# Designing a Minibinder for Ribosomal Protein L14

The target is 50S ribosomal protein L14 from the CS clade.

Target sequence: MIPKYSFLKIVDNSGAKLAQVIGFYGHQGGYASVGDVVKVVVKEARGEKTTAGVMRKAVVVEQKYPFHRQNGSHVQYLRNAAVLLSEKGQPIGNKVRSMLGVEFNKPRWAKLKSLSKRLF

Starting binder: GEAYALRVFKRRILRLMRILVNSKEPREKAVRKLLARLNRLKKAAKGYKNIRMSIRRKEDEDSDTVAVKLTHKKTPYRLIAHFDDDDDYQ

Modelled complex:
Amino acid sequence: MIPKYSFLKIVDNSGAKLAQVIGFYGHQGGYASVGDVVKVVVKEARGEKTTAGVMRKAVVVEQKYPFHRQNGSHVQYLRNAAVLLSEKGQPIGNKVRSMLGVEFNKPRWAKLKSLSKRLF
Amino acid sequence: GEAYALRVFKRRILRLMRILVNSKEPREKAVRKLLARLNRLKKAAKGYKNIRMSIRRKEDEDSDTVAVKLTHKKTPYRLIAHFDDDDDYQ
Repeated sequence: MIPKYSFLKIVDNSGAKLAQVIGFYGHQGGYASVGDVVKVVVKEARGEKTTAGVMRKAVVVEQKYPFHRQNGSHVQYLRNAAVLLSEKGQPIGNKVRSMLGVEFNKPRWAKLKSLSKRLF
Repeated sequence: GEAYALRVFKRRILRLMRILVNSKEPREKAVRKLLARLNRLKKAAKGYKNIRMSIRRKEDEDSDTVAVKLTHKKTPYRLIAHFDDDDDYQ
């Protein structure tokens, strides 16, 4: 569970380092979970691809709050993390420094999966 | 009982992961320290009939993932730590 205004570590090479949730898309119920797309404002950035203060779409890839998978597993990460997306919903960067969960084993996330190489 | 012990193992694993992920040591050294400490906890877990612990490492070019599966009476708990190279410049 990641409420509005939470900070997300950006774990790609888009140029952003830290972003803050400023909005949700669809029926997310006021917070986001792994696999959800959120609207963020970039808070810290380096390089030329992204500057602080810009708004972007992001998909949550890690969350600190434990969650259940349908197979009965409980999963817990050490951080809240996300990957920045273009307006078309595709990853902006070409590297992801996170091992993605099986929650991303969907056709929508084919490019993101290829950047991670393997799902948990 | 074993439910209390499970909570203690989970807490200790998470604490070790947080400490070593946030350390200023080179990535390979921090990962080796984590694996060594987790193996000591795995030995301690063998003292409990219904607690099992397994440890997995995935090594990539610029990152490592360490995943611990802690099982109590067939219910798995997965605790996941990521190490990446932007922490290795200390």

Every structure and binding change described here is a computational prediction, not an observation.

## The binder's first helix and first strand

The binder's Met17 rests on target Leu78, while its Arg56 lies against target Phe120, near the like charge of target Arg118. Is p.Met17Leu/p.Arg56Leu a predicted upgrade or downgrade? Neither; it is a sideways move, and the starting design remains the running best. Leu56 keeps the Phe120 contact and Leu17 only grazes Leu78. Removing the like charge brings no evident reward in this pairing.

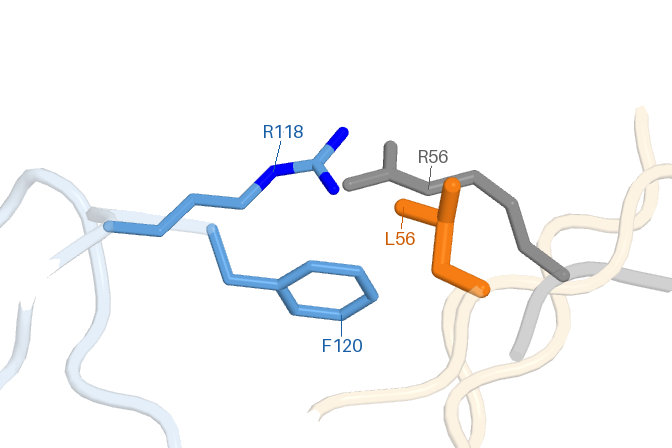
Close-up of p.Arg56Leu with target Arg118 and Phe120, showing the old side chain in gray, the new in orange and target residues in blue. In every panel, a dashed line is a polar contact in that particular model; the text counts only contacts that most of the models share.

Does p.Met17Leu alone, again changing a contact with target Leu78, strengthen or weaken the modelled complex? It does neither, and is not kept. Leu17 makes little contact, but binder Ala81 now meets Leu78, which may compensate.

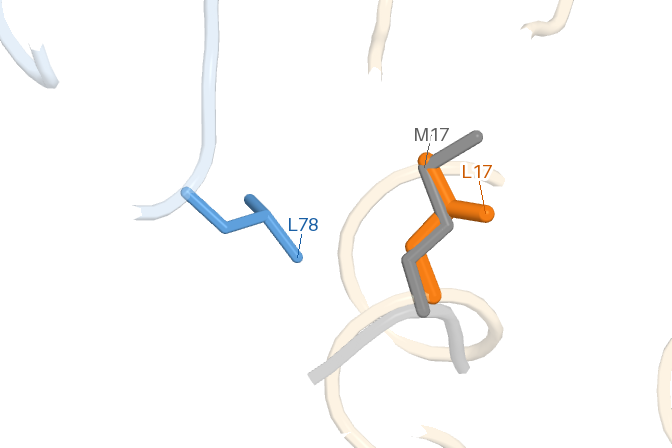
The p.Met17Leu mutation beside target Leu78.

## The central loop, the strands and their surroundings

Binder Ser63, in a loop, has no steady partner, and Ala67, on strand 2, touches target Phe120. Would p.Ser63Tyr/p.Ala67Val tighten or loosen the predicted grip? Tighten it greatly, and this variant becomes the running best. Tyr63 settles against target Arg97 and Ser98, while Val67 just brushes target Met99. An aromatic ring can cover an arginine's flat end and long stem, a plausible source of the gain, though this pair cannot apportion credit.

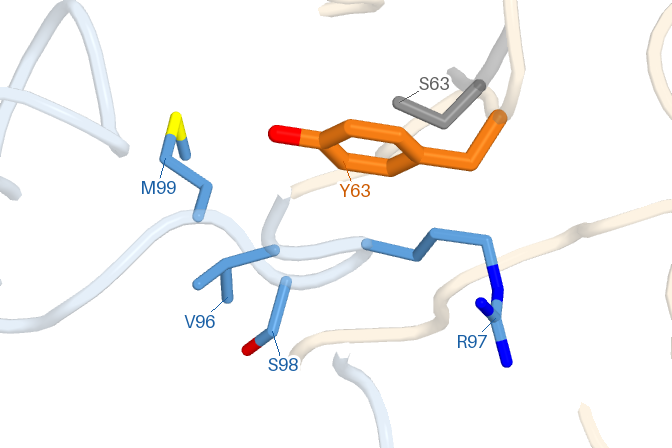
The p.Ser63Tyr mutation with target Val96, Arg97, Ser98 and Met99.

On binder strand 3, Ile80 makes a backbone hydrogen bond to target Gln76 and contacts target Tyr77 and Phe120. Binder Asp84 forms salt bridges with target Lys9, Arg79 and Arg97. Does p.Ile80Asn/p.Asp84Asn impair predicted binding? Yes, severely. The variant cannot be placed on the target with confidence, so its contacts are unknown. Putting a polar amide against aromatic rings could be costly, as could neutralizing an acid among positive charges.

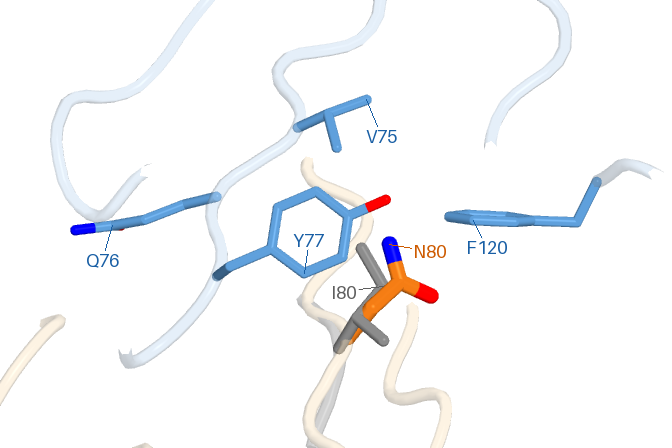
The p.Ile80Asn mutation with target Val75, Gln76, Tyr77 and Phe120.

The binder's Tyr63 covers target Arg97 and Ser98, and its Tyr77 leans on target His74. Is predicted binding lower or higher after p.Tyr63Thr/p.Tyr77Glu? Much lower. Glu77 still meets His74, but Thr63 reaches only Arg97, and binder Asp62 stops packing against that arginine. Two broad rings disappear together, so either loss may matter.

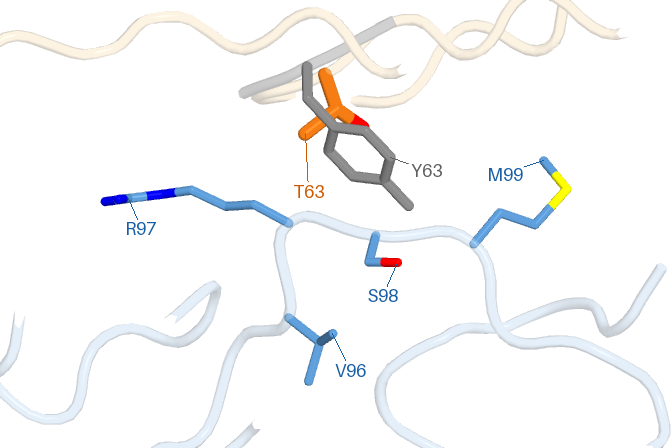
The p.Tyr63Thr mutation with target Val96, Arg97, Ser98 and Met99.

Binder Leu14, on helix 1, lies against target Gln76. Can you tell whether p.Leu14Ala compromises binding? Yes, predicted binding is compromised. Ala14 only skims target Leu78, and binder Val21 loses its contact there. A methyl group seems too small to keep the helix well seated.

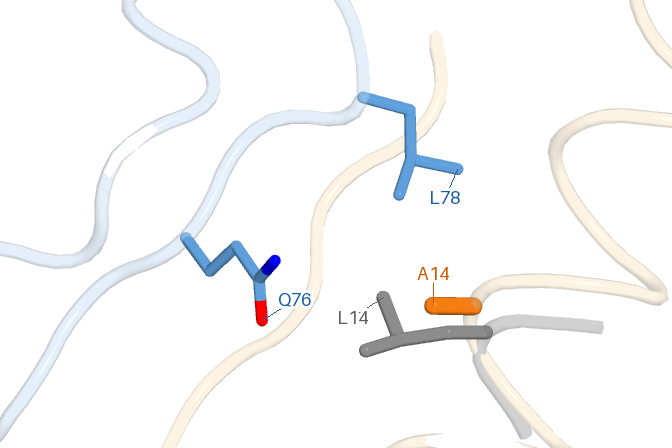
The p.Leu14Ala mutation near target Gln76 and Leu78.

Binder Glu59 has no lasting partner, whereas Tyr63 sits on target Arg97 and Ser98. For predicted binding, is p.Glu59Arg/p.Tyr63Ser an upgrade or a downgrade? A large downgrade. Neither new residue engages the target steadily, and target Arg97 loses both its packing with binder Asp62 and its salt bridge with binder Asp84. The missing ring is the likelier cause, although the charge reversal may contribute.

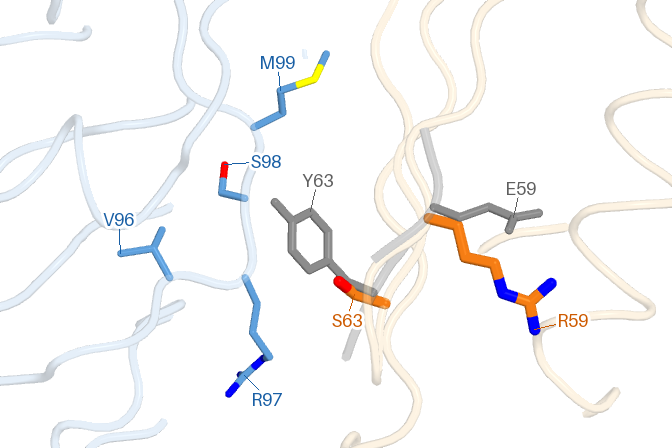
The p.Glu59Arg/p.Tyr63Ser mutations with target Val96, Arg97, Ser98 and Met99.

Neither Glu59 nor Asp88 of the binder holds a steady target contact. Does p.Glu59Asp/p.Asp88Asn strengthen or weaken the computed complex? It weakens it. The replacements also lack partners. Elsewhere, new polar links appear, including a salt bridge from binder Asp87 to target Arg79, while binder Leu14 and Val21 lose their packing. The mutated residues' own contacts do not explain the decline.

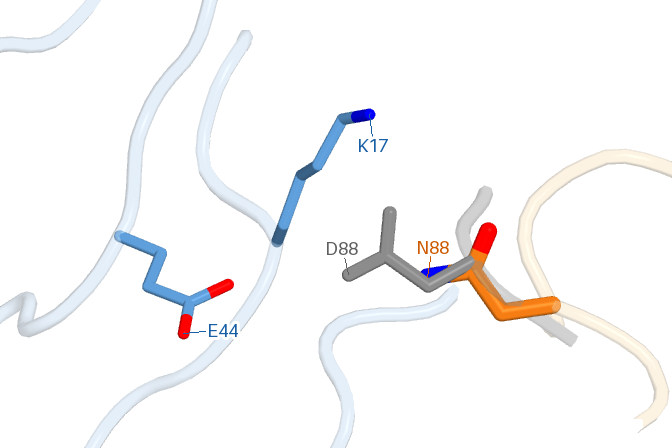
The p.Asp88Asn mutation with target Lys17 and Glu44.

Binder Asp87 grazes target Lys17, and Tyr63 lies on target Arg97 and Ser98. Would p.Tyr63Glu/p.Asp87Glu tighten or loosen the modelled grip? Loosen it sharply. The binder shifts, and Glu63 forms salt bridges with target Lys9 and Arg97, but binder Asp84 loses its own bridge to Arg97 and Glu87 finds no steady partner. Complementary charge appears to be a poor substitute for the ring.

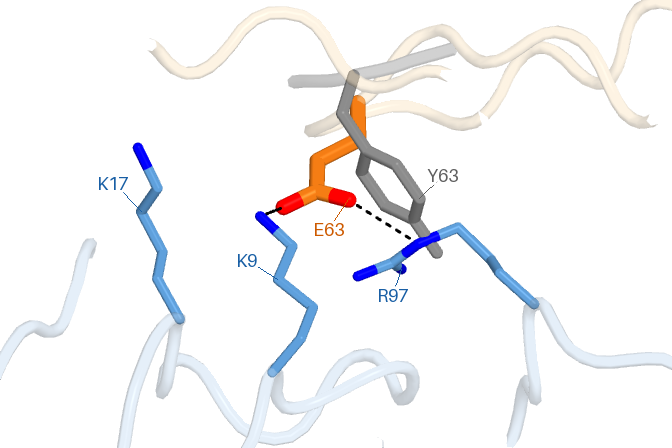
The p.Tyr63Glu mutation with target Lys9, Lys17 and Arg97, with the old binder laid onto the new pose.

## Strand 3 and the binder's tail

The binder's Tyr77 touches target His74, while its Ile80 pairs with the backbone of target Gln76 and contacts target Tyr77 and Phe120. Does p.Tyr77Val/p.Ile80Met impair expected binding? Yes, greatly. Both new residues keep the same partners, so the contacts offer no explanation. Valine may cover too little surface, or flexible methionine may support the strand less well than branched isoleucine.

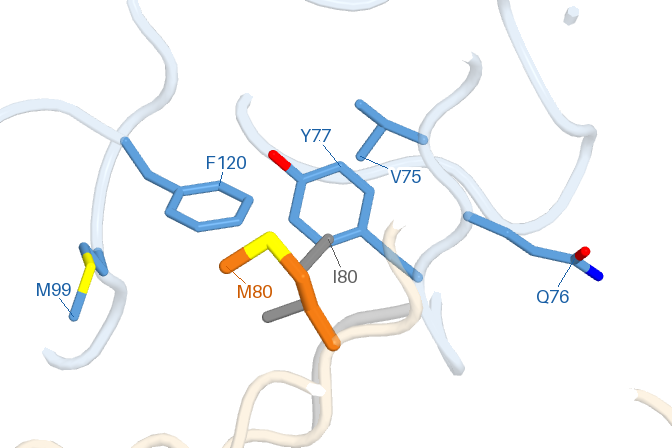
The p.Ile80Met mutation with target Val75, Gln76, Tyr77, Met99 and Phe120.

On the same strand, Leu79 and Ala81 only brush target Gln76 and Leu78, respectively. Is computed binding lower or higher after p.Leu79Phe/p.Ala81Val? Higher, and both mutations join the running best. Phe79 now packs against Gln76 and Val81 against Leu78, although binder Val21 lets go of Leu78. The larger side chains probably fill spare room, and both suit a strand, but their separate contributions are unknown.

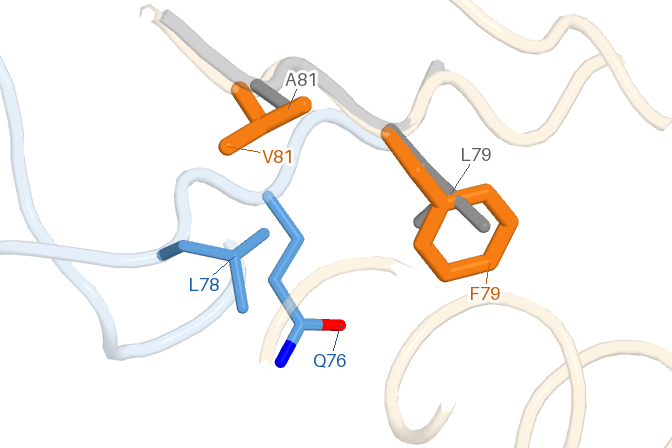
The p.Leu79Phe/p.Ala81Val mutations against target Gln76 and Leu78.

Binder Met17 contacts target Leu78. In the tail, Tyr89 rests on target Arg46 and Arg97, hydrogen-bonding to the latter and to the backbone of target Ile10. Can you tell whether p.Met17Ile/p.Tyr89Trp compromises binding? It does, according to the prediction. Trp89 lies on target Lys95, Val96 and Arg97 without those hydrogen bonds. Ile17 still touches Leu78, but binder Val81 no longer does. The bulkier ring or the branched helix residue could be disturbing the fit.

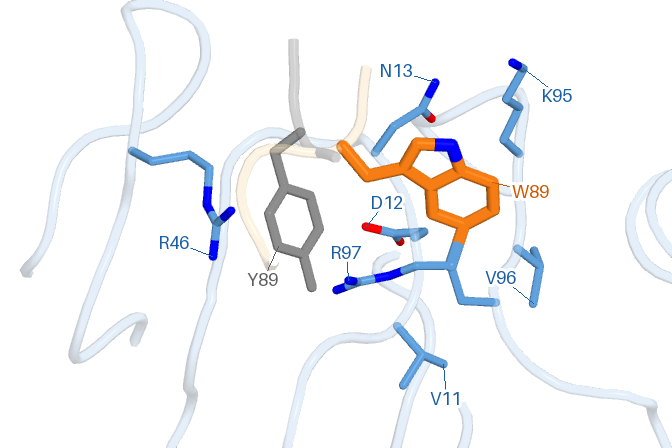
The p.Tyr89Trp mutation with target Val11, Asp12, Asn13, Arg46, Lys95, Val96 and Arg97.

What about p.Tyr89Phe alone, which removes the hydroxyl from the residue bonded to target Ile10 and Arg97: a predicted upgrade or downgrade? Neither, and the running best keeps tyrosine. Phe89 contacts target Asp12, Asn13, Lys95, Val96 and Arg97, while binder Asp88 meets target Arg46. The hydrogen bonds appear dispensable, so their loss alone is unlikely to explain the tryptophan variant.

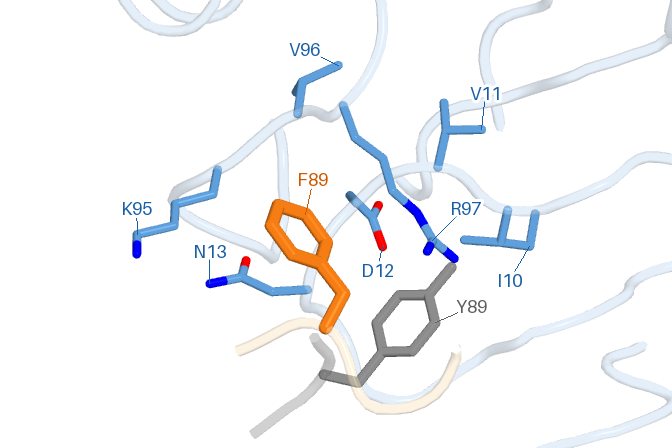
The p.Tyr89Phe mutation with target Ile10, Val11, Asp12, Asn13, Lys95, Val96 and Arg97.

## The central loop, strand 1 and helix 1

Does p.Tyr63Ala, changing only the binder residue that covers target Arg97 and Ser98, strengthen or weaken the predicted complex? It weakens it greatly. Ala63 has no steady partner, and binder Asp84 stops packing on Arg97; new contacts along strands 2 and 3 do not make up for this. The variant isolates the tyrosine's importance, and suggests that its removal also weighs on the threonine, serine and glutamate variants.

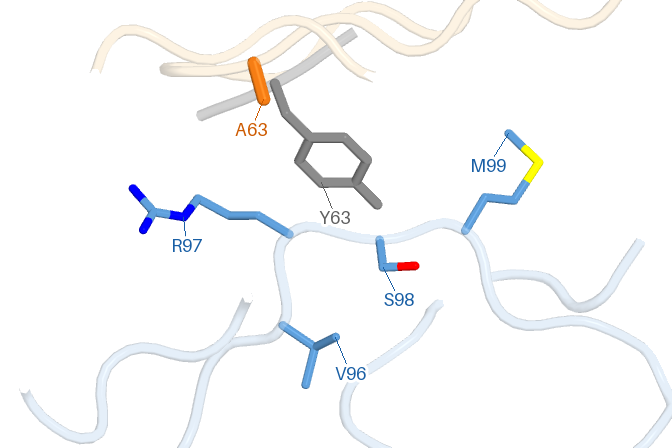
The p.Tyr63Ala mutation with target Val96, Arg97, Ser98 and Met99.

Binder Lys58, on strand 1, lies against target Met99 and Arg118. Would p.Lys58Tyr tighten or loosen the expected grip? Tighten it, making this variant the running best. Tyr58 keeps both partners, and binder His82 gains packing against target Glu62. A neutral ring probably offers the methionine and arginine a broader surface, without placing one positive charge beside another.

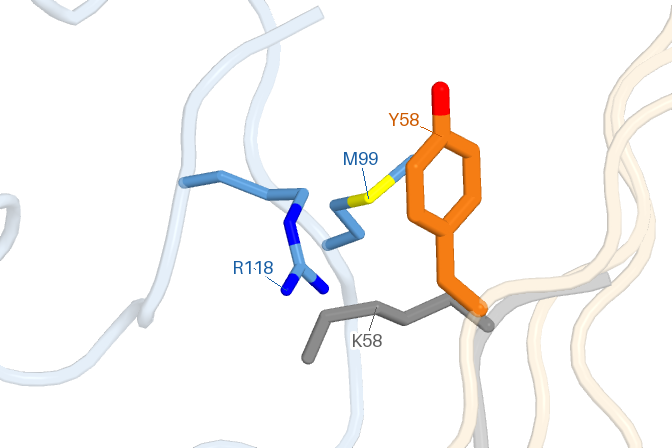
The p.Lys58Tyr mutation with target Met99 and Arg118.

Binder Leu14 contacts target Gln76 and Leu78, and binder Asp60 touches target Lys117. Does p.Leu14Arg/p.Asp60Glu impair modelled binding? Yes, and the variant is set aside. Glu60 keeps Lys117 and adds a salt bridge to target Arg118, but Arg14 barely reaches the leucine's partners, and binder Arg18 leaves Leu78. As with alanine at position 14, lost helix packing is the likely cost, though Glu60's own effect is unresolved.

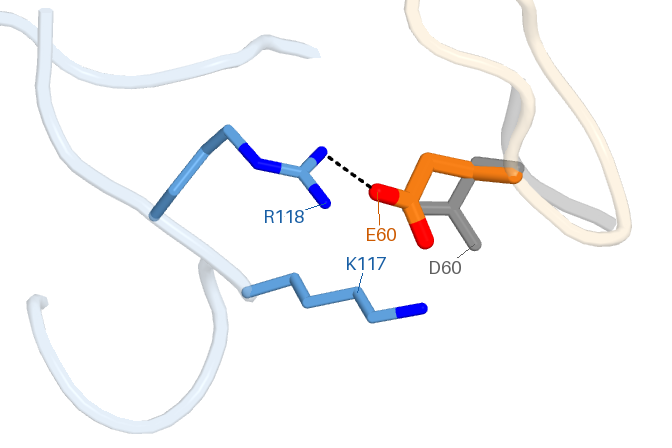
The p.Asp60Glu mutation with target Lys117 and Arg118.

## The whole interface

The best design overall carries p.Lys58Tyr/p.Ser63Tyr/p.Ala67Val/p.Leu79Phe/p.Ala81Val. Its interface is modelled with confidence, and it is predicted to bind far better than the starting design.

Final binder: GEAYALRVFKRRILRLMRILVNSKEPREKAVRKLLARLNRLKKAAKGYKNIRMSIRRYEDEDYDTVVVKLTHKKTPYRFIVHFDDDDDYQ

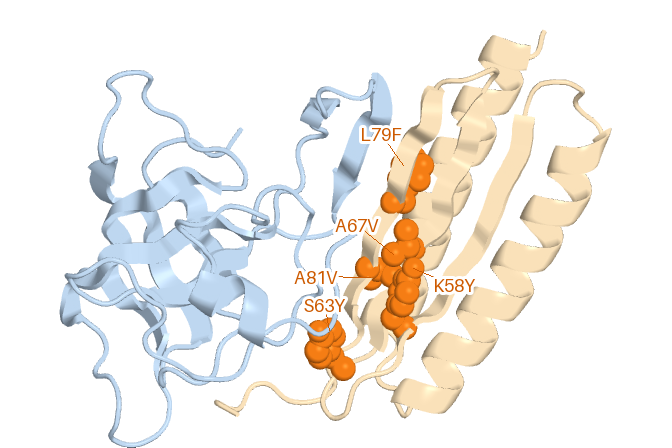
The final complex, with the target in pale blue, the binder in pale orange and the side chains that differ from the start as orange spheres.

What does this target want from a binder? The predictions favor a strand that pairs with the backbone of target His74 and Gln76, here through binder Pro76, Arg78 and Ile80. Along it they favor substantial, largely nonpolar side chains: Tyr77, Phe79, Ile80 and Val81, although these positions were only changed in pairs. Beside the strand, binder Leu14 supplies hydrophobic packing against target Gln76 and Leu78.

The clearest preferences are for tyrosine at binder position 63, over target Arg97 and Ser98, and at position 58, against target Met99 and Arg118. Binder acids at 62, 84, 87 and 88 complement the target's positive charges in the final model, though none is tested alone. Position 17 tolerates leucine, and position 89 phenylalanine.

The predictions argue against giving up the ring at 63, shrinking Leu14 or making it charged, and making Ile80 polar while neutralizing Asp84. Above all, they discourage trading close packing for a new salt bridge, even on a surface this rich in positive charge.